# What strengthens a minibinder against a MarR-family regulator?

The target is a MarR family winged helix-turn-helix transcriptional regulator from Rhodobacterales, and the binder is a 64-residue minibinder.

Target sequence: MTEPSALPNMPGHLIRLMQQHATAVFHEAMRREGQEITPVQFAAMVVLAERPGLDQAGLARAIAHDRATIGGVVRRLVEKGAISRVPDLDDRRAFRLELTLEGSDWLAQLQPLVARVQDSILDGLEPGERATLMALMRKLVVRKG

Starting binder sequence: GLIERFETVLQQYIVRSRNDPGATLADLLAMFREALEYFLRKAGSEEEARRLREIHAATVRAVQ

This is the structural model for those sequences.
Amino acid sequence: MTEPSALPNMPGHLIRLMQQHATAVFHEAMRREGQEITPVQFAAMVVLAERPGLDQAGLARAIAHDRATIGGVVRRLVEKGAISRVPDLDDRRAFRLELTLEGSDWLAQLQPLVARVQDSILDGLEPGERATLMALMRKLVVRKG
Amino acid sequence: GLIERFETVLQQYIVRSRNDPGATLADLLAMFREALEYFLRKAGSEEEARRLREIHAATVRAVQ
């Protein structure tokens, strides 16, 4: 090891670089396709498509983001007409979130684009390496319920 | 295309229904009808409209 600095060999640093790469690939692909959406906004739409009726705190937990960030995400998606707030029948001061029909159609348009983004993020790995990397990442981040 | 997006939306609604213990068949069918009306407004030809109606009818049969 001829390392003058330990930074390039730190797993935390490499993870940070991979996250920056993934974000850049996503933003470039969406810009090229004329789509104004961030990865977190996309994740929120995916979760709400599968689990309608989450409140904002539930959405934040489902996508593993802080509540302040999710507040902005929800506001922007409501402004775009992609999701709506529905009064909670059990708590009149609370709102549940749901995908609008326009949001569902938009998600259907986005999904193949994002699938290509996911493929591009791992470009340069052989299929076996890709499968191994995904398995190892899942092993590290999967929480037991 | 429009047809593929409609199919995707209907499948998302089926997944939603499976993940919601309070969901009823009547609610799911109402959501299918609402989606059909939305996509029919976007259809650019009579052929697309026909395809949308065919997909809707087949999906309704599949979930009953």

Every structure and every effect described here is computed, not measured: each verdict rests on how favorably a structure prediction model rates the interface.

## 1. Y13M

Y13 sits in the binder's helix 1. If it becomes methionine, is the variant likely to gain or lose affinity for the target? It is likely to lose affinity, and by a large margin, so the starting design remains the current lead. In that lead, the binder's Y13 makes only light contact with the target's L101 and S104. With M13, the model no longer settles on a placement it trusts. The swap trades a flat aromatic ring with a polar hydroxyl for a flexible, greasy chain. Even so, such slight contacts don't explain so large a predicted drop.

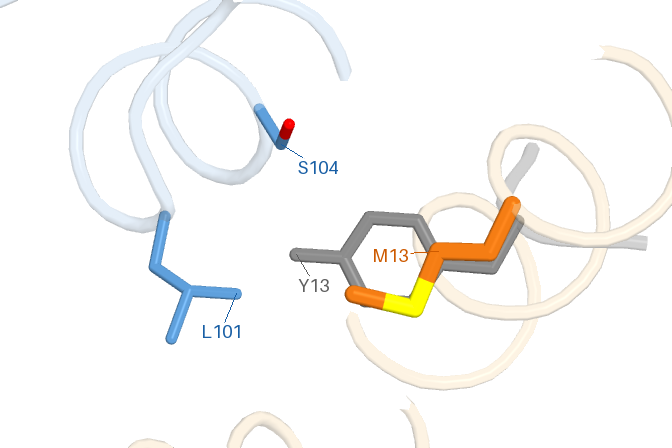
Close-up of Y13M, with the old side chain in gray, the new one in orange and the target's L101 and S104 in blue. Dashes in these pictures mark polar contacts in a single prediction; the description keeps to bonds found in a majority of the models.

## 2. A26E

A26 lies in helix 2 of the binder. Is binding lost when a small, neutral alanine there becomes a negatively charged glutamate? No, the model predicts a gain, and A26E is carried forward as the current lead. What does the new side chain touch on the target? Nothing steadily, and the same was true of the alanine. The contacts therefore leave this predicted gain unexplained. It is a useful reminder that a position can matter to a prediction without meeting the target at all.

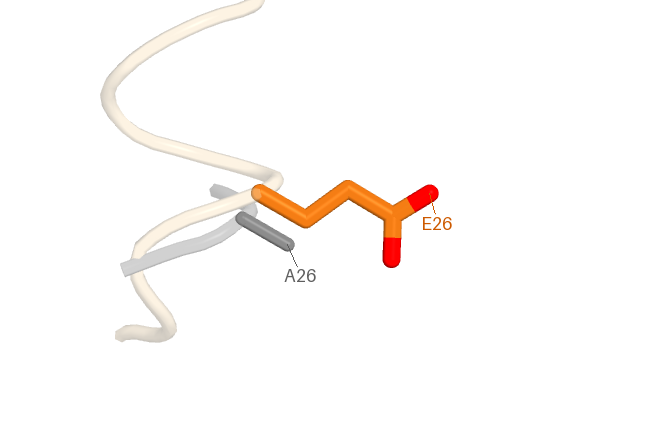
Close-up of A26E, where no target residue is close enough to be drawn.

## 3. L29I

Could L29I, also in helix 2, boost the binder's affinity for the target? Probably not: predicted binding stays about level, and the current lead is unchanged. Neither the leucine nor the isoleucine has a steady contact with the target. The two side chains are equally greasy and equal in size, differing only in where they branch, which may be why so little changes. One contact does disappear elsewhere, where the binder's E34 had rested against the target's L101. Keep that in mind, because here its loss comes at no clear predicted cost.

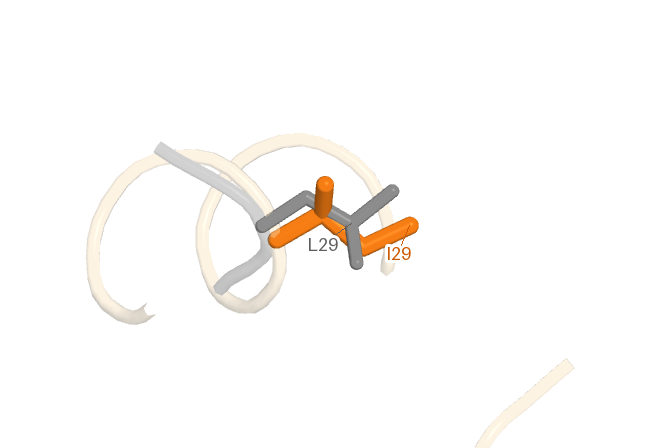
Close-up of L29I, where no target residue is close enough to be drawn.

## 4. L40K

In what direction, if any, would L40K move binding to the target? Downward, by the model's estimate, so the lead stays as it was. The binder's L40, near the end of helix 2, has no steady contact with the target, and neither does the lysine. The differences appear at a distance: the binder's Q12 no longer sits against the target's S104, and E34 again loses L101. The swap puts a positive charge where there was a greasy side chain, and that may disturb how the binder holds itself together. This is only an inference, since the contacts show the consequences and not the cause.

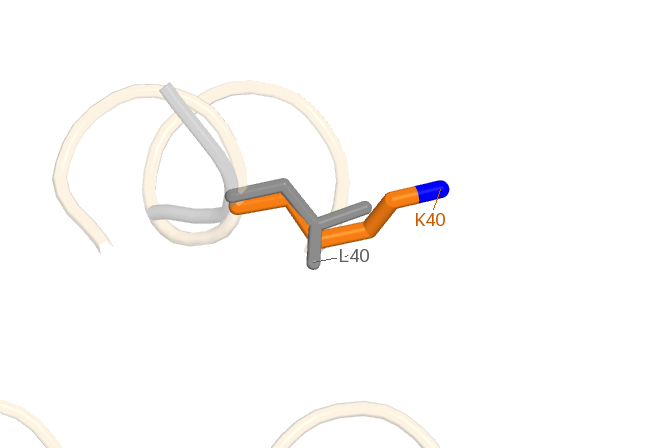
Close-up of L40K, where no target residue is close enough to be drawn.

## 5. E34D

What if E34 itself is changed? Is a variant with aspartate at this helix 2 position likely to gain or lose affinity? It is likely to lose some, and the current lead holds its place. Glutamate and aspartate carry the same negative charge, but aspartate is shorter. The binder's E34 rests against the target's L101, whereas D34 only grazes it, and the shorter reach probably accounts for that. Does the thinner contact explain the predicted loss? Not fully, because L29I gave up the same contact and stayed level.

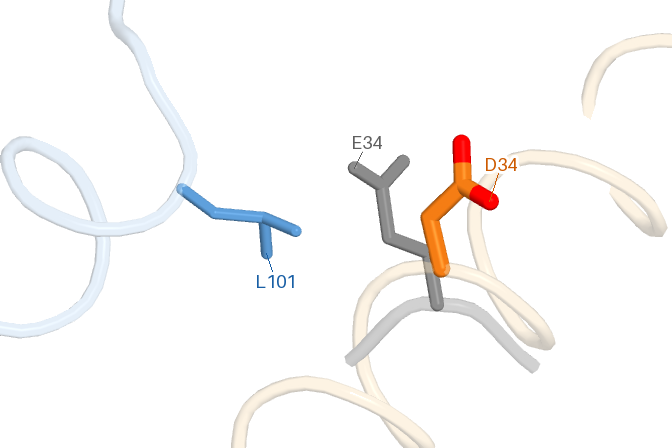
Close-up of E34D beside the target's L101.

## 6. V9A and Y38V

Now take two swaps together, V9A in helix 1 and Y38V in helix 2. Is binding lost? Yes, the model expects a steep decline, and the lead is kept. In the lead, the binder's V9 lies against the target's S104. Y38 does more: it nestles against L101, E102 and D105 and forms a hydrogen bond to D105. In the variant, neither new side chain has a placement the model trusts. Both swaps remove bulk, and Y38V also removes the hydroxyl and the ring, so a weaker grip is a reasonable inference. How much each swap contributes can't be told from the pair.

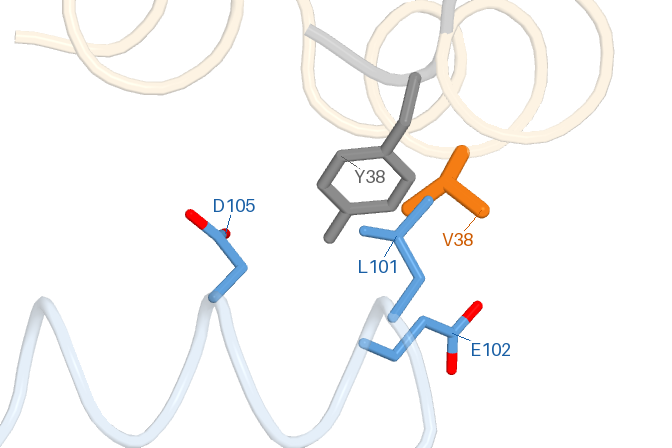
Close-up of Y38V, from the variant with V9A and Y38V, with the target's L101, E102 and D105.

## 7. R5H and Y38H

Could histidines at both R5 and Y38 boost binding? No, they are predicted to reduce it greatly, and the lead doesn't change. The binder's R5, in helix 1, forms a salt bridge with the target's D105 and also lies along A108 and Q109. Y38 reaches the same D105 from helix 2. So both swaps fall around one acidic target residue, and the model places neither histidine with confidence. Histidine is shorter than arginine and mostly uncharged at neutral pH, so it is likely a poorer partner for D105. Again, the pair doesn't reveal which swap costs more.

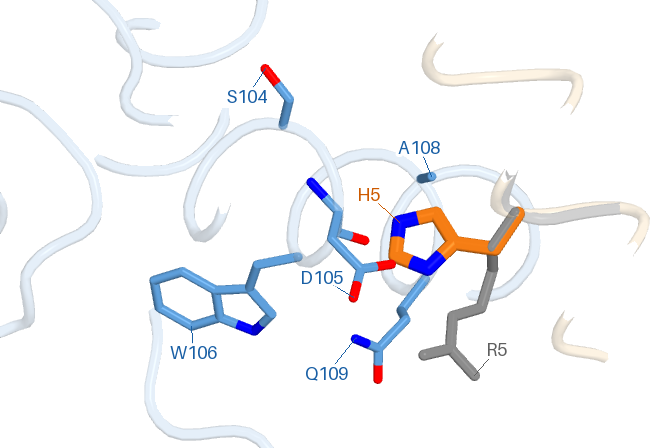
Close-up of R5H, from the variant with R5H and Y38H, laid onto the earlier design's pose, with the target's S104, D105, W106, A108 and Q109.

## 8. R16A

In what direction would R16A, in helix 1, move binding? Downward, the model predicts, and the current lead stands. The binder's R16 has two roles: it rests against the target's P52, and its positive charge pairs with E98 in a salt bridge. The alanine keeps the contact with P52 but has no charge to offer E98, and that missing pair is a likely part of the loss. Other contacts go too. The binder's Q12 loses its hold on S104, including a hydrogen bond to that residue's backbone, and E34 comes away from L101.

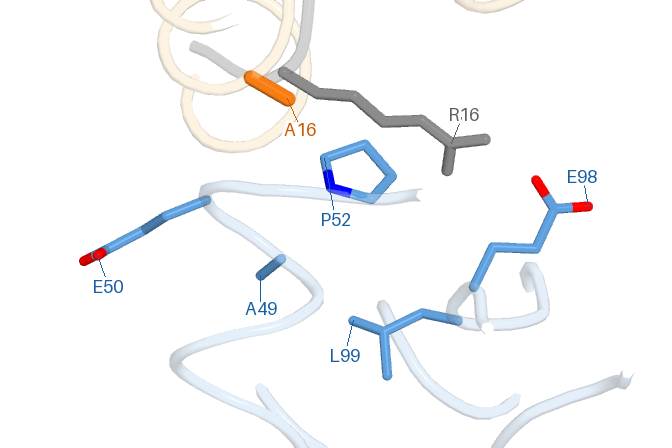
Close-up of R16A with the target's A49, E50, P52, E98 and L99.

## 9. T8R and Q11S

Two helix 1 swaps come together here: T8R, which brings in a long, charged side chain, and Q11S, which shortens a polar one. Is the variant likely to gain or lose affinity? It is likely to gain, and both swaps are carried forward into the new current lead. The binder's T8 had only rested against the target's A108. R8 keeps that contact, adds P112, and forms a hydrogen bond to the backbone of A108. At position 11, neither the glutamine nor the serine has a steady contact with the target. The longer reach of arginine is a plausible source of the predicted gain, but this pair alone can't assign the credit.

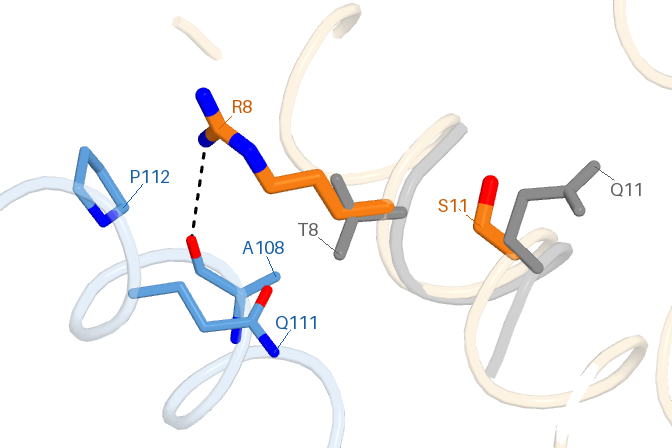
Close-up of T8R and Q11S with the target's A108, Q111 and P112.

## 10. F39W

F39 is an aromatic residue in helix 2. Is binding lost if it becomes tryptophan, which is aromatic too but larger? Yes, a large decline is predicted, and the lead remains. The binder's F39 sits against the target's D105, while W39 has no placement the model trusts. Since the aromatic character is kept, the extra size is a natural suspect: the wider side chain may not fit the space that phenylalanine fills.

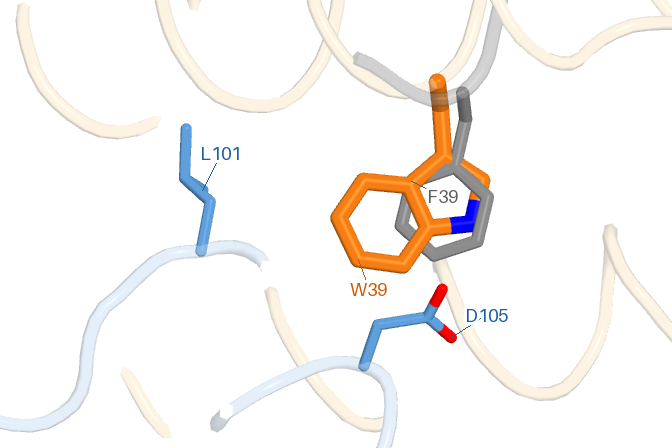
Close-up of F39W with the target's L101 and D105.

## 11. R5H and V9L

Could R5H boost binding if it is paired with V9L instead? No, the model again predicts a large loss, and the lead is unchanged. The binder's R5 gives up its salt bridge with the target's D105, and V9 its contact with S104. Neither replacement is placed with confidence. Losing a dependable positive charge opposite D105 probably hurts, as it may have in the earlier pair. Still, R5H has only been seen alongside a second swap, so its own cost remains unmeasured even by the model.

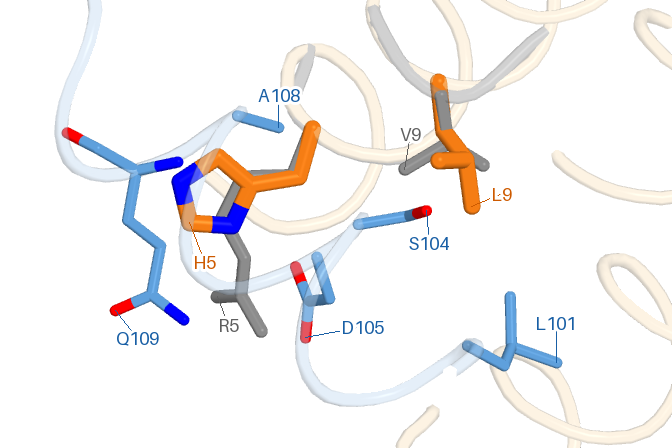
Close-up of R5H and V9L laid onto the earlier design's pose, with the target's L101, S104, D105, A108 and Q109.

## 12. Q12V and N19Q

Q12 and N19 both belong to helix 1. In what direction would Q12V and N19Q together move binding? Sharply downward, in the model's view, so the lead stays. The binder's Q12 lies against the target's S104 and L107, with hydrogen bonds to S104 and to its backbone. V12 touches A49 instead. Valine is much shorter than glutamine, which may be why it no longer covers S104 and L107. At position 19, the old and new side chains both brush E50 only lightly, so the contacts there say little. The drop belongs to the pair.

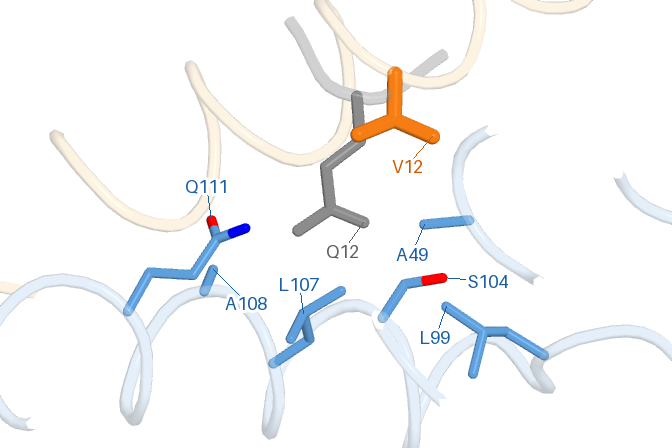
Close-up of Q12V, from the variant with Q12V and N19Q, with the target's A49, L99, S104, L107, A108 and Q111.

## 13. R16E

Return to position 16, this time with a reversal of charge. Is the R16E variant likely to gain or lose affinity? It is likely to lose a great deal, and the lead is kept. The binder's R16 rests against the target's P52 here, and the model can't confidently place E16. The target's E50 and E98 are both nearby and both acidic. A glutamate would probably be repelled by them, a problem that a neutral alanine doesn't have. That fits the predictions, in which R16A is costly but R16E is worse.

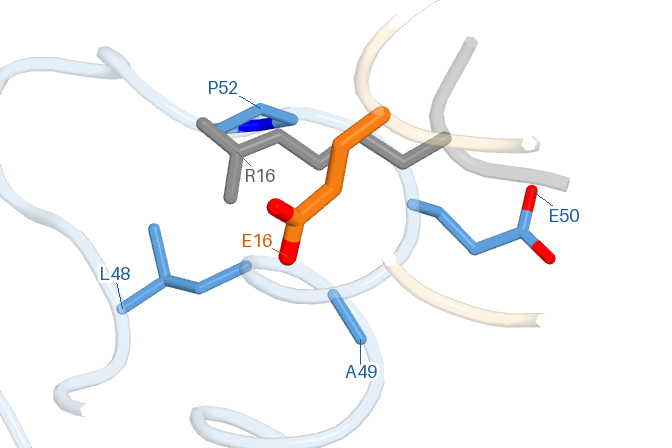
Close-up of R16E with the target's L48, A49, E50 and P52.

## 14. F39I

A larger ring failed to help at F39, so what about no ring at all? Is binding lost with F39I? Yes, a large decline is predicted, and the lead stands. The binder takes up a different pose, in which I39 meets the target's L89 and F39's contact with D105 is gone. Isoleucine is greasy but smaller than phenylalanine and not aromatic, so it probably can't fill the same space. Taken with F39W, this suggests that position 39 is sensitive to both size and shape.

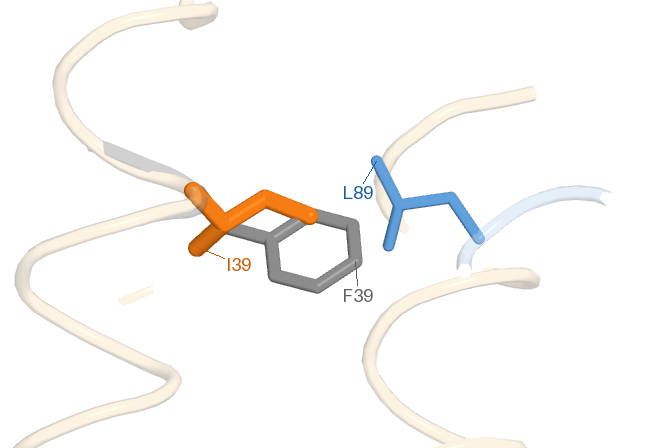
Close-up of F39I, with the old binder laid onto the new pose, and the target's L89.

## 15. R8V

Could R8V, in helix 1, boost binding? No, it is predicted to weaken it, and the lead keeps its arginine. V8 still rests against the target's A108, but the hydrogen bond to that residue's backbone is gone, and so is the contact with P112. The binder's Q12 also loses its hydrogen bonds and its contact with S104. Valine is short and uncharged, so it likely can't do what arginine does here. Because S11 stays in place, this variant tests position 8 alone and supports a helpful role for R8.

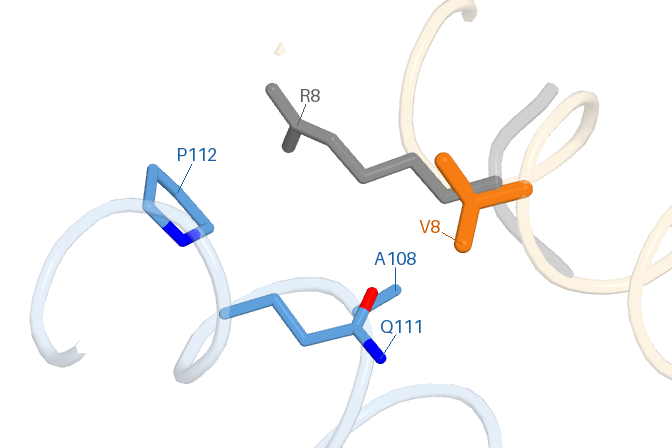
Close-up of R8V with the target's A108, Q111 and P112.

## 16. R8Y and K42H

If valine is too short, would a large aromatic do better? In what direction would R8Y, together with K42H in helix 2, move binding? Far downward, the model predicts, and the lead is unchanged. Yet Y8 looks busy: it lies against the target's L107, A108 and Q111 and forms a hydrogen bond to Q111. Meanwhile the binder's Q12 loses S104, and the faint contact between K42 and D105 vanishes. Both swaps reduce positive charge, which may matter beside an acidic residue like D105. The new contacts at position 8 clearly don't predict the outcome, and the pair can't be separated.

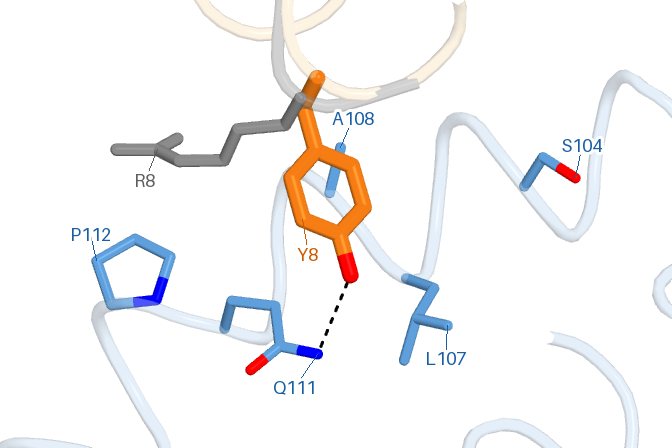
Close-up of R8Y, from the variant with R8Y and K42H, with the target's S104, L107, A108, Q111 and P112.

## 17. R8L and V9N

Next come two neighbors in helix 1, R8L and V9N. Is this variant likely to gain or lose affinity? It is likely to lose much of it, and the lead remains. L8 only skims the target's A108, and N9 makes faint contact with L101 and S104. The binder's Q12 lets go of S104 as well. There are small compensations, with R5 now against D105 and Y13 against L101, but they don't rescue the prediction. Leucine lacks arginine's charge, and asparagine is more polar than valine, so both swaps may contribute. Their shares are unknown.

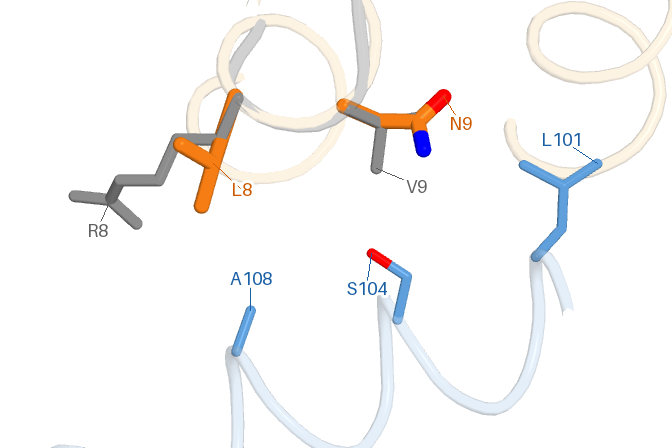
Close-up of R8L and V9N, with the old binder laid onto the new pose, and the target's L101, S104 and A108.

## 18. Q12F

Q12 has hydrogen bonds to the target, and phenylalanine can't form them through its side chain. Is binding lost with Q12F? No, a gain is predicted, and the swap is carried forward. The hydrogen bonds to S104 and its backbone do go. In return, F12 keeps its contact with the target's S104 and L107 and extends to A108 and Q111. A broad, greasy ring probably suits L107 and A108, and that may outweigh the lost polar contacts. Since this is a single swap, the predicted gain is its own.

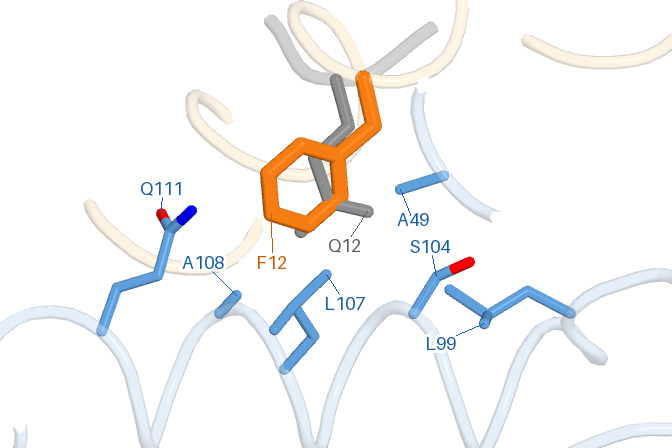
Close-up of Q12F with the target's A49, L99, S104, L107, A108 and Q111.

## The best design

The last variant is the overall best. It carries A26E, T8R, Q11S and Q12F, and it is predicted to bind far better than the starting design, through an interface the model places with confidence.

Final binder sequence: GLIERFERVLSFYIVRSRNDPGATLEDLLAMFREALEYFLRKAGSEEEARRLREIHAATVRAVQ

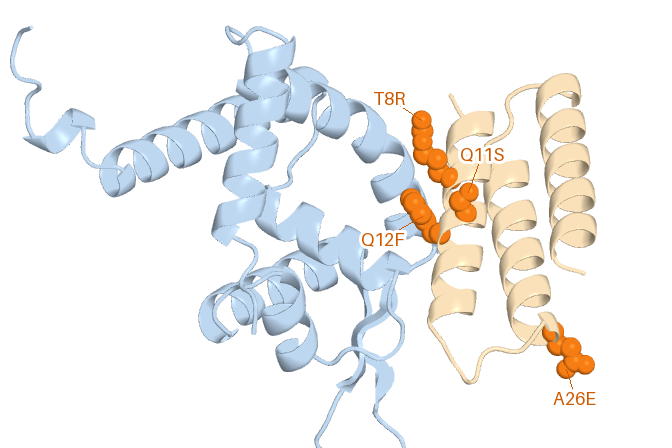
The whole final complex, with the target in pale blue, the binder in pale orange and the side chains that differ from the start as orange spheres.

## What this target wants from a binder

Where does the interface live? Mostly along the binder's helix 1, with support from helix 2. The predictions favor positive charge at positions 5 and 16, facing the target's D105 and E98. Position 16 should not be made acidic, though the case for R5 rests on paired swaps only. Position 8 favors arginine, which reaches the backbone of A108; valine alone weakened the prediction, and tyrosine and leucine did poorly in pairs.

Position 12 favors a broad aromatic that covers S104, L107 and A108, while short valine fared badly in a pair. Position 9 seems to want valine, but every test there came with a second swap. In helix 2, phenylalanine at 39 is favored over both a larger and a smaller side chain. Tyrosine at 38 looks valuable for its contacts with L101, E102 and D105, again on paired evidence. Glutamate at 34 is preferred to aspartate.

What about residues that don't steadily touch the target? They still count: a greasy side chain is favored at 40, and glutamate at 26 helps for reasons the contacts don't show. The predictions also warn against counting contacts, since Y8 gained several in a variant that fell far behind, while F12 gave up hydrogen bonds and came out ahead.